# Side-chain edits in a minibinder against glutaredoxin

The binder covers a patch of glutaredoxin, from Gammaproteobacteria, where a helix and its neighbouring loops expose hydrophobic side chains among charged ones. The binder itself is a helical minibinder of 69 residues. All structures and changes in binding described here are computed, not measured.

Target sequence: MTDKQTLVEVLTASGCGRCQKTKTLAKAVIAELNDSRVSYREINVVEEIDYAVRLGVMSTPAIALDGELVFAAPPSKAKLRQAILDRLGESSAPQDKESSTTQGKEN

Starting binder sequence: KAEVERHMRTLSPRGRERFIEFAGRLARNVIRENGMSPREARRFRDRVEDFARRIRRLAPQIEREERAN

Here is the predicted structure of the unmutated complex.
Amino acid sequence: MTDKQTLVEVLTASGCGRCQKTKTLAKAVIAELNDSRVSYREINVVEEIDYAVRLGVMSTPAIALDGELVFAAPPSKAKLRQAILDRLGESSAPQDKESSTTQGKEN
Amino acid sequence: KAEVERHMRTLSPRGRERFIEFAGRLARNVIRENGMSPREARRFRDRVEDFARRIRRLAPQIEREERAN
Repeated sequence: MTDKQTLVEVLTASGCGRCQKTKTLAKAVIAELNDSRVSYREINVVEEIDYAVRLGVMSTPAIALDGELVFAAPPSKAKLRQAILDRLGESSAPQDKESSTTQGKEN
Repeated sequence: KAEVERHMRTLSPRGRERFIEFAGRLARNVIRENGMSPREARRFRDRVEDFARRIRRLAPQIEREERAN
């Protein structure tokens, strides 16, 4: 079955101390999702200024999903995770209410 | 990239100049906010100047077509 793919791009610059935290956060979220449909790339705005300008990046770090700027400033882990899940779910319908199940337990 | 230049050709002259202004603002923000070394800051500004030069190179073609009207 063909899966929706989501590309996570962290926009950085050389010498950007704050960018390390955002890269670490993005990598942690991706590892926690453990989903082969999610891929990761780092974009150096100095080396790829044409792309950065096209995305509308005003500062680093920033995060793009599927070629669209989604976070112009570093997000929380929860916000990034949800944004990725939303992209994956747009065509796959992932968020059934919990597999409701047996009794007495939810989540 | 050639894809970005292709997109720029679809924009008005005003739209292209806005992209050039945006590139300059991006570089200024990043340099200031991240405390770039003088060497890296110069490299970034050079990239912006190159970007602006490439986009402005498109304008002569459009002006020639407009003057022919």

Each mutant is made from, and compared with, the best design up to that point, called the parent sequence.

## 1. V48A and I55Y

In the binder's third helix, V48 rests against target I49, while I55 has no lasting contact. Is the mutant with V48A and I55Y a stronger binder than the parent sequence, or a weaker one?

A stronger one, the model predicts, and both edits are carried forward. A48 only grazes target I49, and Y55 forms a hydrogen bond to target D50. Binder E3 and F19 also reach target R54, and binder G35 makes a backbone hydrogen bond with target G15. The smaller alanine may let the binder settle differently, but neither edit can be credited alone.

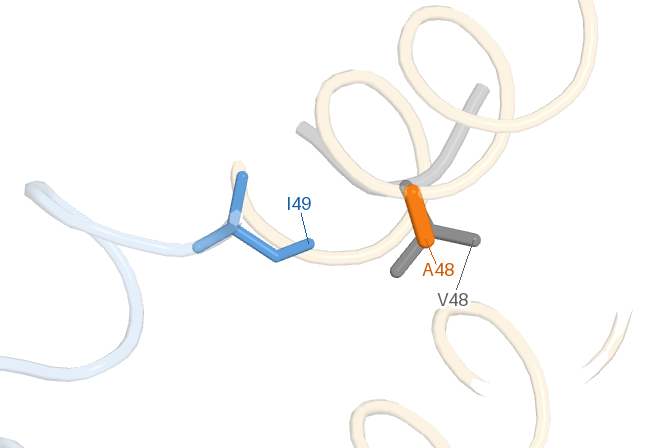
V48A beside target I49, with the old side chain in gray, the new one in orange and the target in blue. In every panel, a dashed line is a polar contact in that particular model; the text goes by what most predictions agree on, which may be fewer bonds.

## 2. E33Q

E33, in the binder's second helix, makes a salt bridge with target R18 and a hydrogen bond to target S59. If only improvements are worth keeping, does E33Q qualify?

It does not; predicted binding is flat. The neutral glutamine loses the salt bridge and just brushes target S59, which suggests that these polar contacts add little.

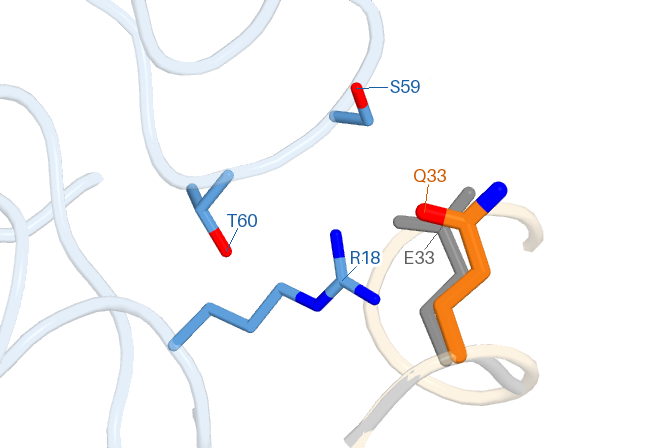
E33Q with target R18, S59 and T60.

## 3. H7N and N34I

H7, in the binder's first helix, has no steady partner, while binder loop residue N34 lies against target C16 and hydrogen-bonds to target T60. Is the binder improved by H7N with N34I?

It appears not; predicted binding is far worse. The model cannot place this mutant on the target with confidence, so there are no new contacts to read. Isoleucine's inability to make the asparagine's hydrogen bond is a plausible cause, though H7N may contribute.

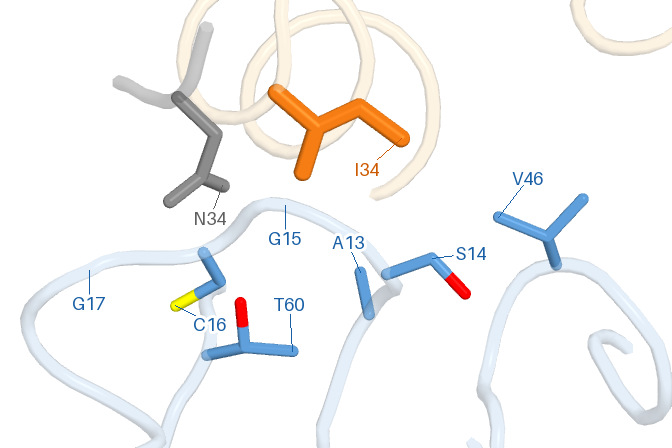
N34I among target residues including G15, C16 and T60.

## 4. F19V and F44M

Binder F19, in the second helix, contacts target V53 and R54, and binder F44, in the third, covers target V45, V46 and I49. Does the mutant with F19V and F44M hold on more tightly?

Seemingly not; its modelled grip loosens. V19 hardly reaches target V53, and M44 keeps target V45 and V46 but loses I49. Binder V30, R43 and R47 gain contacts, while binder E3 and G35 lose theirs. Giving up two broad aromatic rings probably costs hydrophobic packing, although each edit's share is unknown.

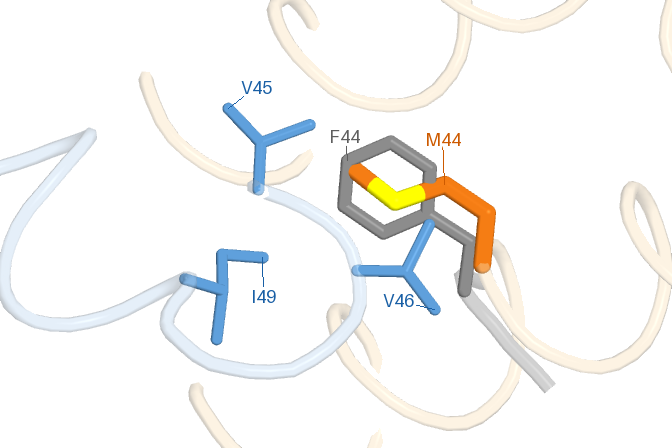
F44M with target V45, V46 and I49.

## 5. R47F

In the third helix, binder R47 lies along target V46 and I49 and forms a salt bridge with target E47. Is R47F a gain, a loss or a wash?

A predicted loss. F47 touches only target V46, and the contacts of binder E3 and G35 disappear. Arginine likely suits this spot because its long stem can lie on hydrophobic residues while its charged tip stays near an acidic one.

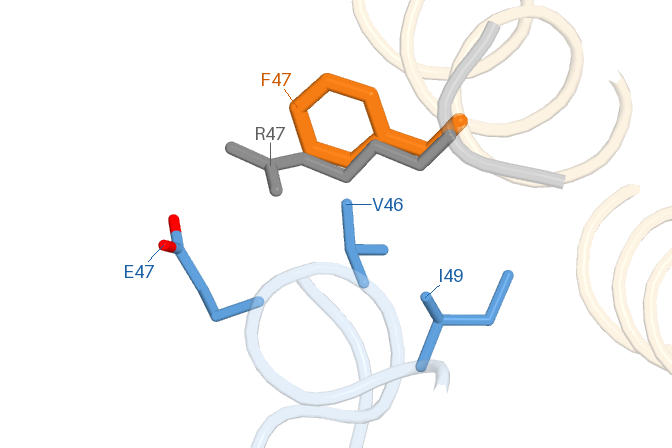
R47F with target V46, E47 and I49.

## 6. F22S

Binder F22, in the second helix, spreads over target V53, G56, V57 and M58. Which better describes the F22S mutant: stronger than the parent sequence, or weaker?

Stronger, by prediction, so F22S joins the parent sequence. Serine only skims target V53 and M58, and no new contact explains the gain. The ring may have been crowding this part of the interface.

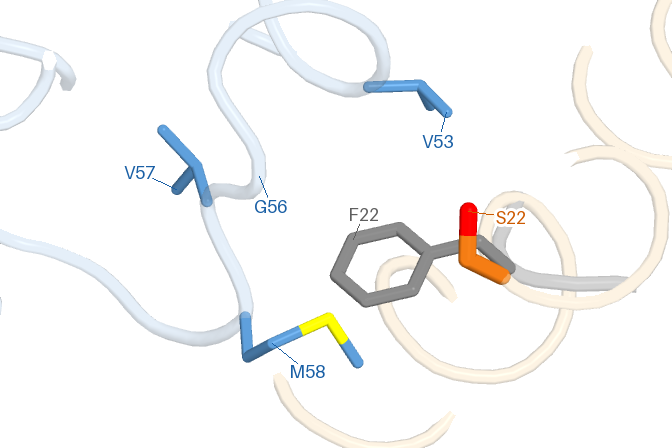
F22S with target V53, G56, V57 and M58.

## 7. R54G

The binder's own R54, in the third helix, makes a salt bridge with target D50. On a budget that covers only better binders, does R54G make the cut?

No; computed binding goes down. Glycine has no stable contact with the target. Binder V30 picks up target S59, while binder N34 loses its packing against target G15. The missing charge pair is a likely cause, and glycine's flexibility may also weaken the helix.

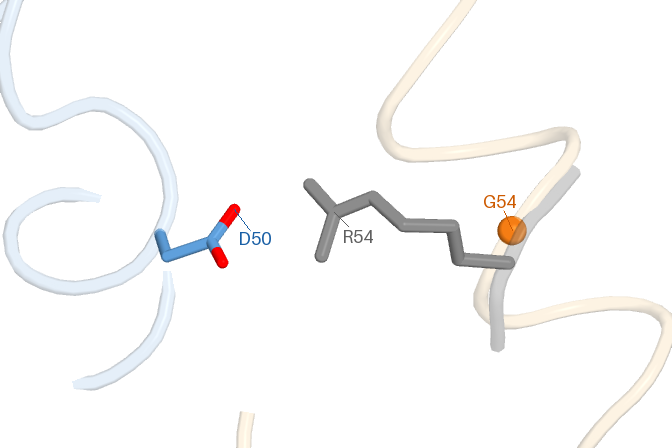
Binder edit R54G with target D50.

## 8. Y55R

Next along that helix, binder Y55 hydrogen-bonds to target D50. Does Y55R improve the binder?

Apparently not; modelled binding worsens. R55 forms a salt bridge with target D50, but binder R54 loses its own. The adjacent arginines may compete for one carboxylate, so the edit displaces a useful interaction.

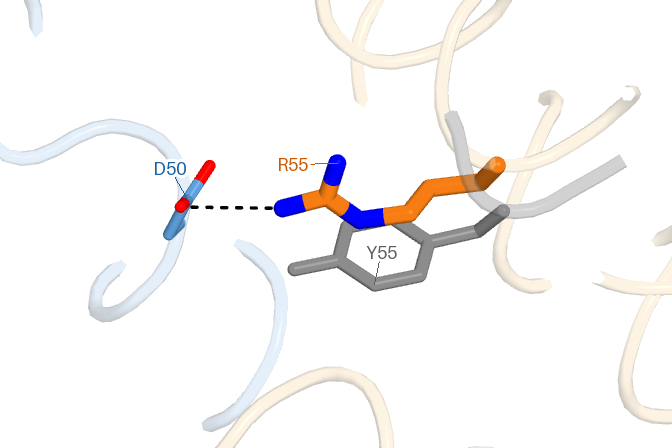
Y55R with target D50.

## 9. Y55M

Methionine has no hydroxyl to reproduce the hydrogen bond from binder Y55 to target D50. Does the Y55M mutant grip the target more tightly?

Seemingly not; its predicted grip stays similar, and tyrosine remains. M55 makes no persistent contact, so the hydrogen bond looks dispensable. This fits the idea that arginine here does harm by disturbing binder R54.

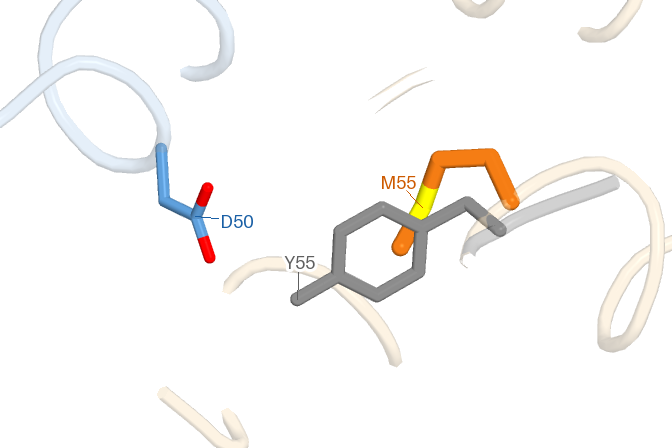
Y55M with target D50.

## 10. F44I

The ring of binder F44 sits on target V45, V46 and I49. What does F44I bring: gain, loss or wash?

A loss, in the model. I44 reaches only target V46. Binder G35 also loses its backbone bond to target G15, and binder R47 its salt bridge with target E47. Hydrophobic character alone seems insufficient, as the shorter, branched side chain does not span the patch.

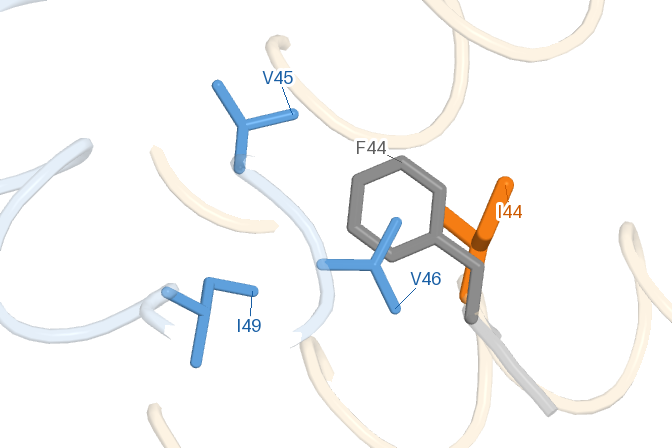
F44I with target V45, V46 and I49.

## 11. A23L

Binder A23, in the second helix, lightly touches target I49 and V53. Does A23L make a stronger binder than the parent sequence, or a weaker one?

A far weaker one, by prediction. Leucine presses on target I49, D50 and V53, and binder S22 and L26 gain packing against target V53. However, binder F51 shifts from target V53 to I49, and binder R54 loses its salt bridge with target D50. The added bulk probably forces a well-fitted region to rearrange.

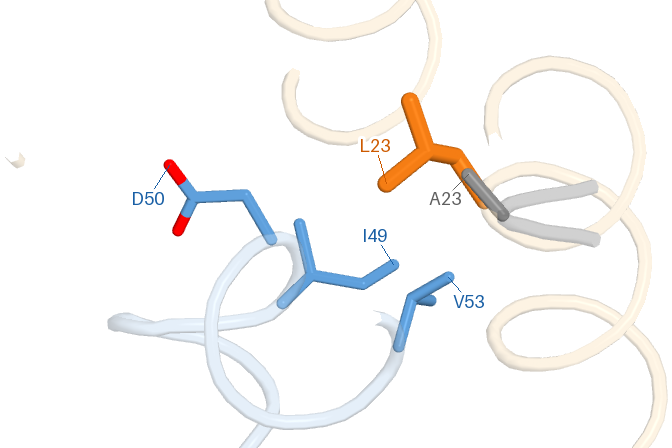
A23L with target I49, D50 and V53.

## 12. K1S

K1, at the binder's amino terminus, makes only glancing contact with target D50. If an edit must improve binding to be kept, does K1S qualify?

It qualifies; predicted binding goes up, and K1S enters the parent sequence. Serine's contact with target D50 is just as faint, while distant binder V30 now rests on target S59. The local contacts do not explain the improvement.

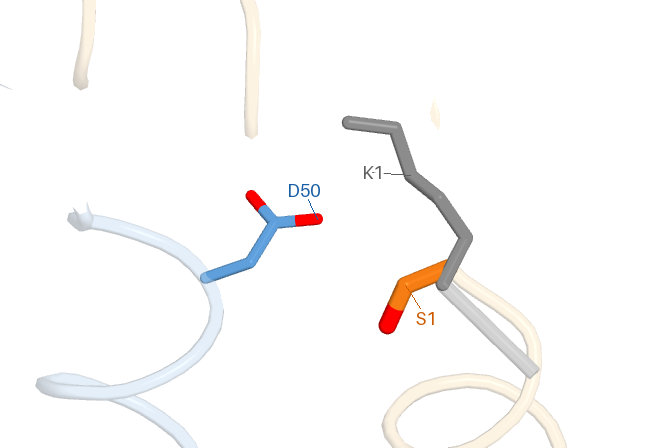
K1S with target D50.

## 13. E33S

In the current parent sequence, binder E33 hydrogen-bonds to target S59 but no longer pairs with target R18. Is the binder improved by E33S?

It appears not; computed binding hardly changes. S33 has no regular contact with the target. As with glutamine, the result suggests that this position contributes little.

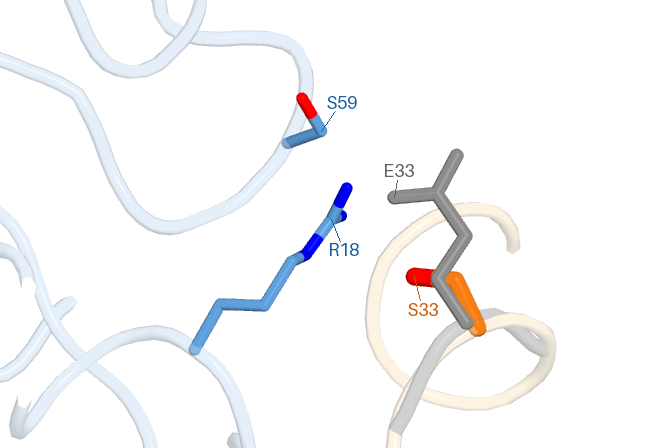
E33S with target R18 and S59.

## 14. L26M

Binder L26, in the second helix, leans on target V57 and M58. Does the L26M mutant hold the target more firmly?

Seemingly not; its modelled hold is about the same, so leucine stays. Methionine keeps both contacts and adds target I49 and A52, while binder A23 settles against target V53. The cost of ordering a more flexible side chain may offset the extra packing.

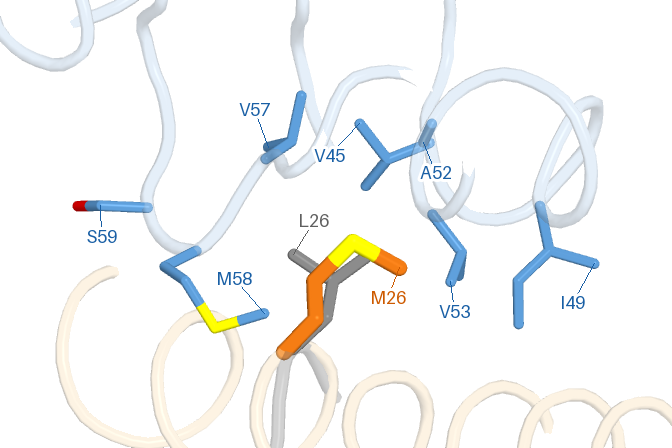
L26M with target residues including I49, A52, V57 and M58.

## 15. S22V

Binder S22 sits just within reach of target V53 and M58. Is S22V a gain, a loss or a wash?

A computed loss. Valine packs against target V53, but binder E3 loses a salt bridge with target R54. Since serine outranks both valine and phenylalanine, a small polar residue seems to fit here better than a larger hydrophobic one.

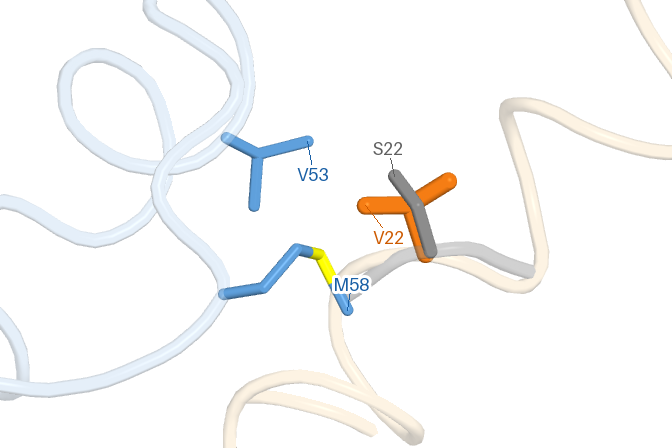
S22V with target V53 and M58.

## 16. F51Y and R54Y

In the third helix, binder F51 lies on target D50 and V53, and binder R54 pairs with target D50. With F51Y and R54Y together, is the mutant stronger or weaker than the parent sequence?

Much weaker, the model predicts. Y51 keeps the same partners, but Y54 finds none, and binder E3 stops packing against target R54. Binder E40 is no longer close to the like-charged target E47, yet that does not compensate. The lost salt bridge probably matters, as with R54G, and burying a hydroxyl at position 51 could add a cost, but the two effects cannot be separated.

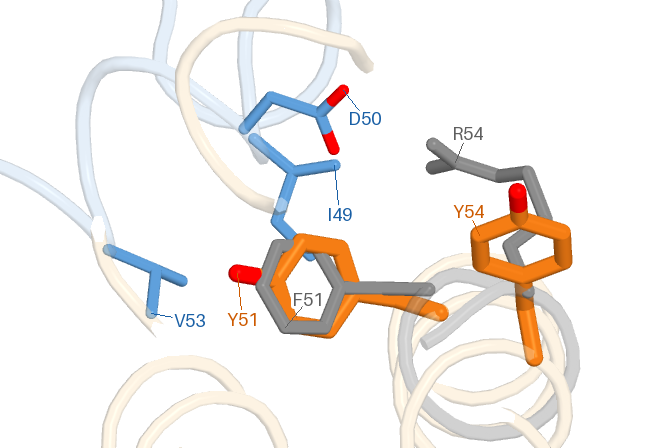
F51Y and R54Y with target I49, D50 and V53.

## Which design ranks best?

The best design carries K1S, F22S, V48A and I55Y. It is predicted to bind far better than the start, and its interface is modelled with confidence.

Final binder sequence: SAEVERHMRTLSPRGRERFIESAGRLARNVIRENGMSPREARRFRDRAEDFARRYRRLAPQIEREERAN

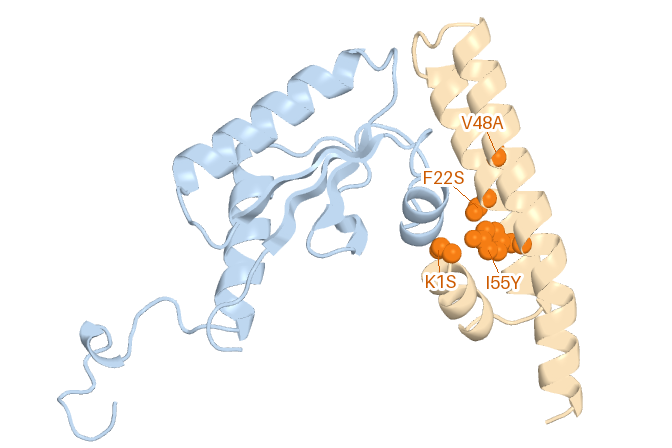
The whole final complex, with the target in pale blue, the binder in pale orange and the side chains that differ from the start as orange spheres.

## What does this target want from a binder?

The predictions favor phenylalanine at binder position 44, spanning target V45, V46 and I49, with arginine at binder position 47 near target V46 and E47 and another at binder position 54 to pair with target D50. They also support keeping binder F19 and F51 against target V53, and polar binder N34 at target T60, although those three are changed only alongside other edits. Binder A48 and Y55 are favored as a pair, with methionine serving about as well at 55.

Small side chains are preferred elsewhere on the binder: serine at 1 and 22, and alanine at 23. Binder position 33 tolerates glutamine or serine, and 26 accepts methionine. The predictions argue against bulk at binder positions 22 and 23, a second arginine at 55, and other edits that break the salt bridge from binder R54 to target D50. On this surface, extra contacts alone do not ensure better predicted binding.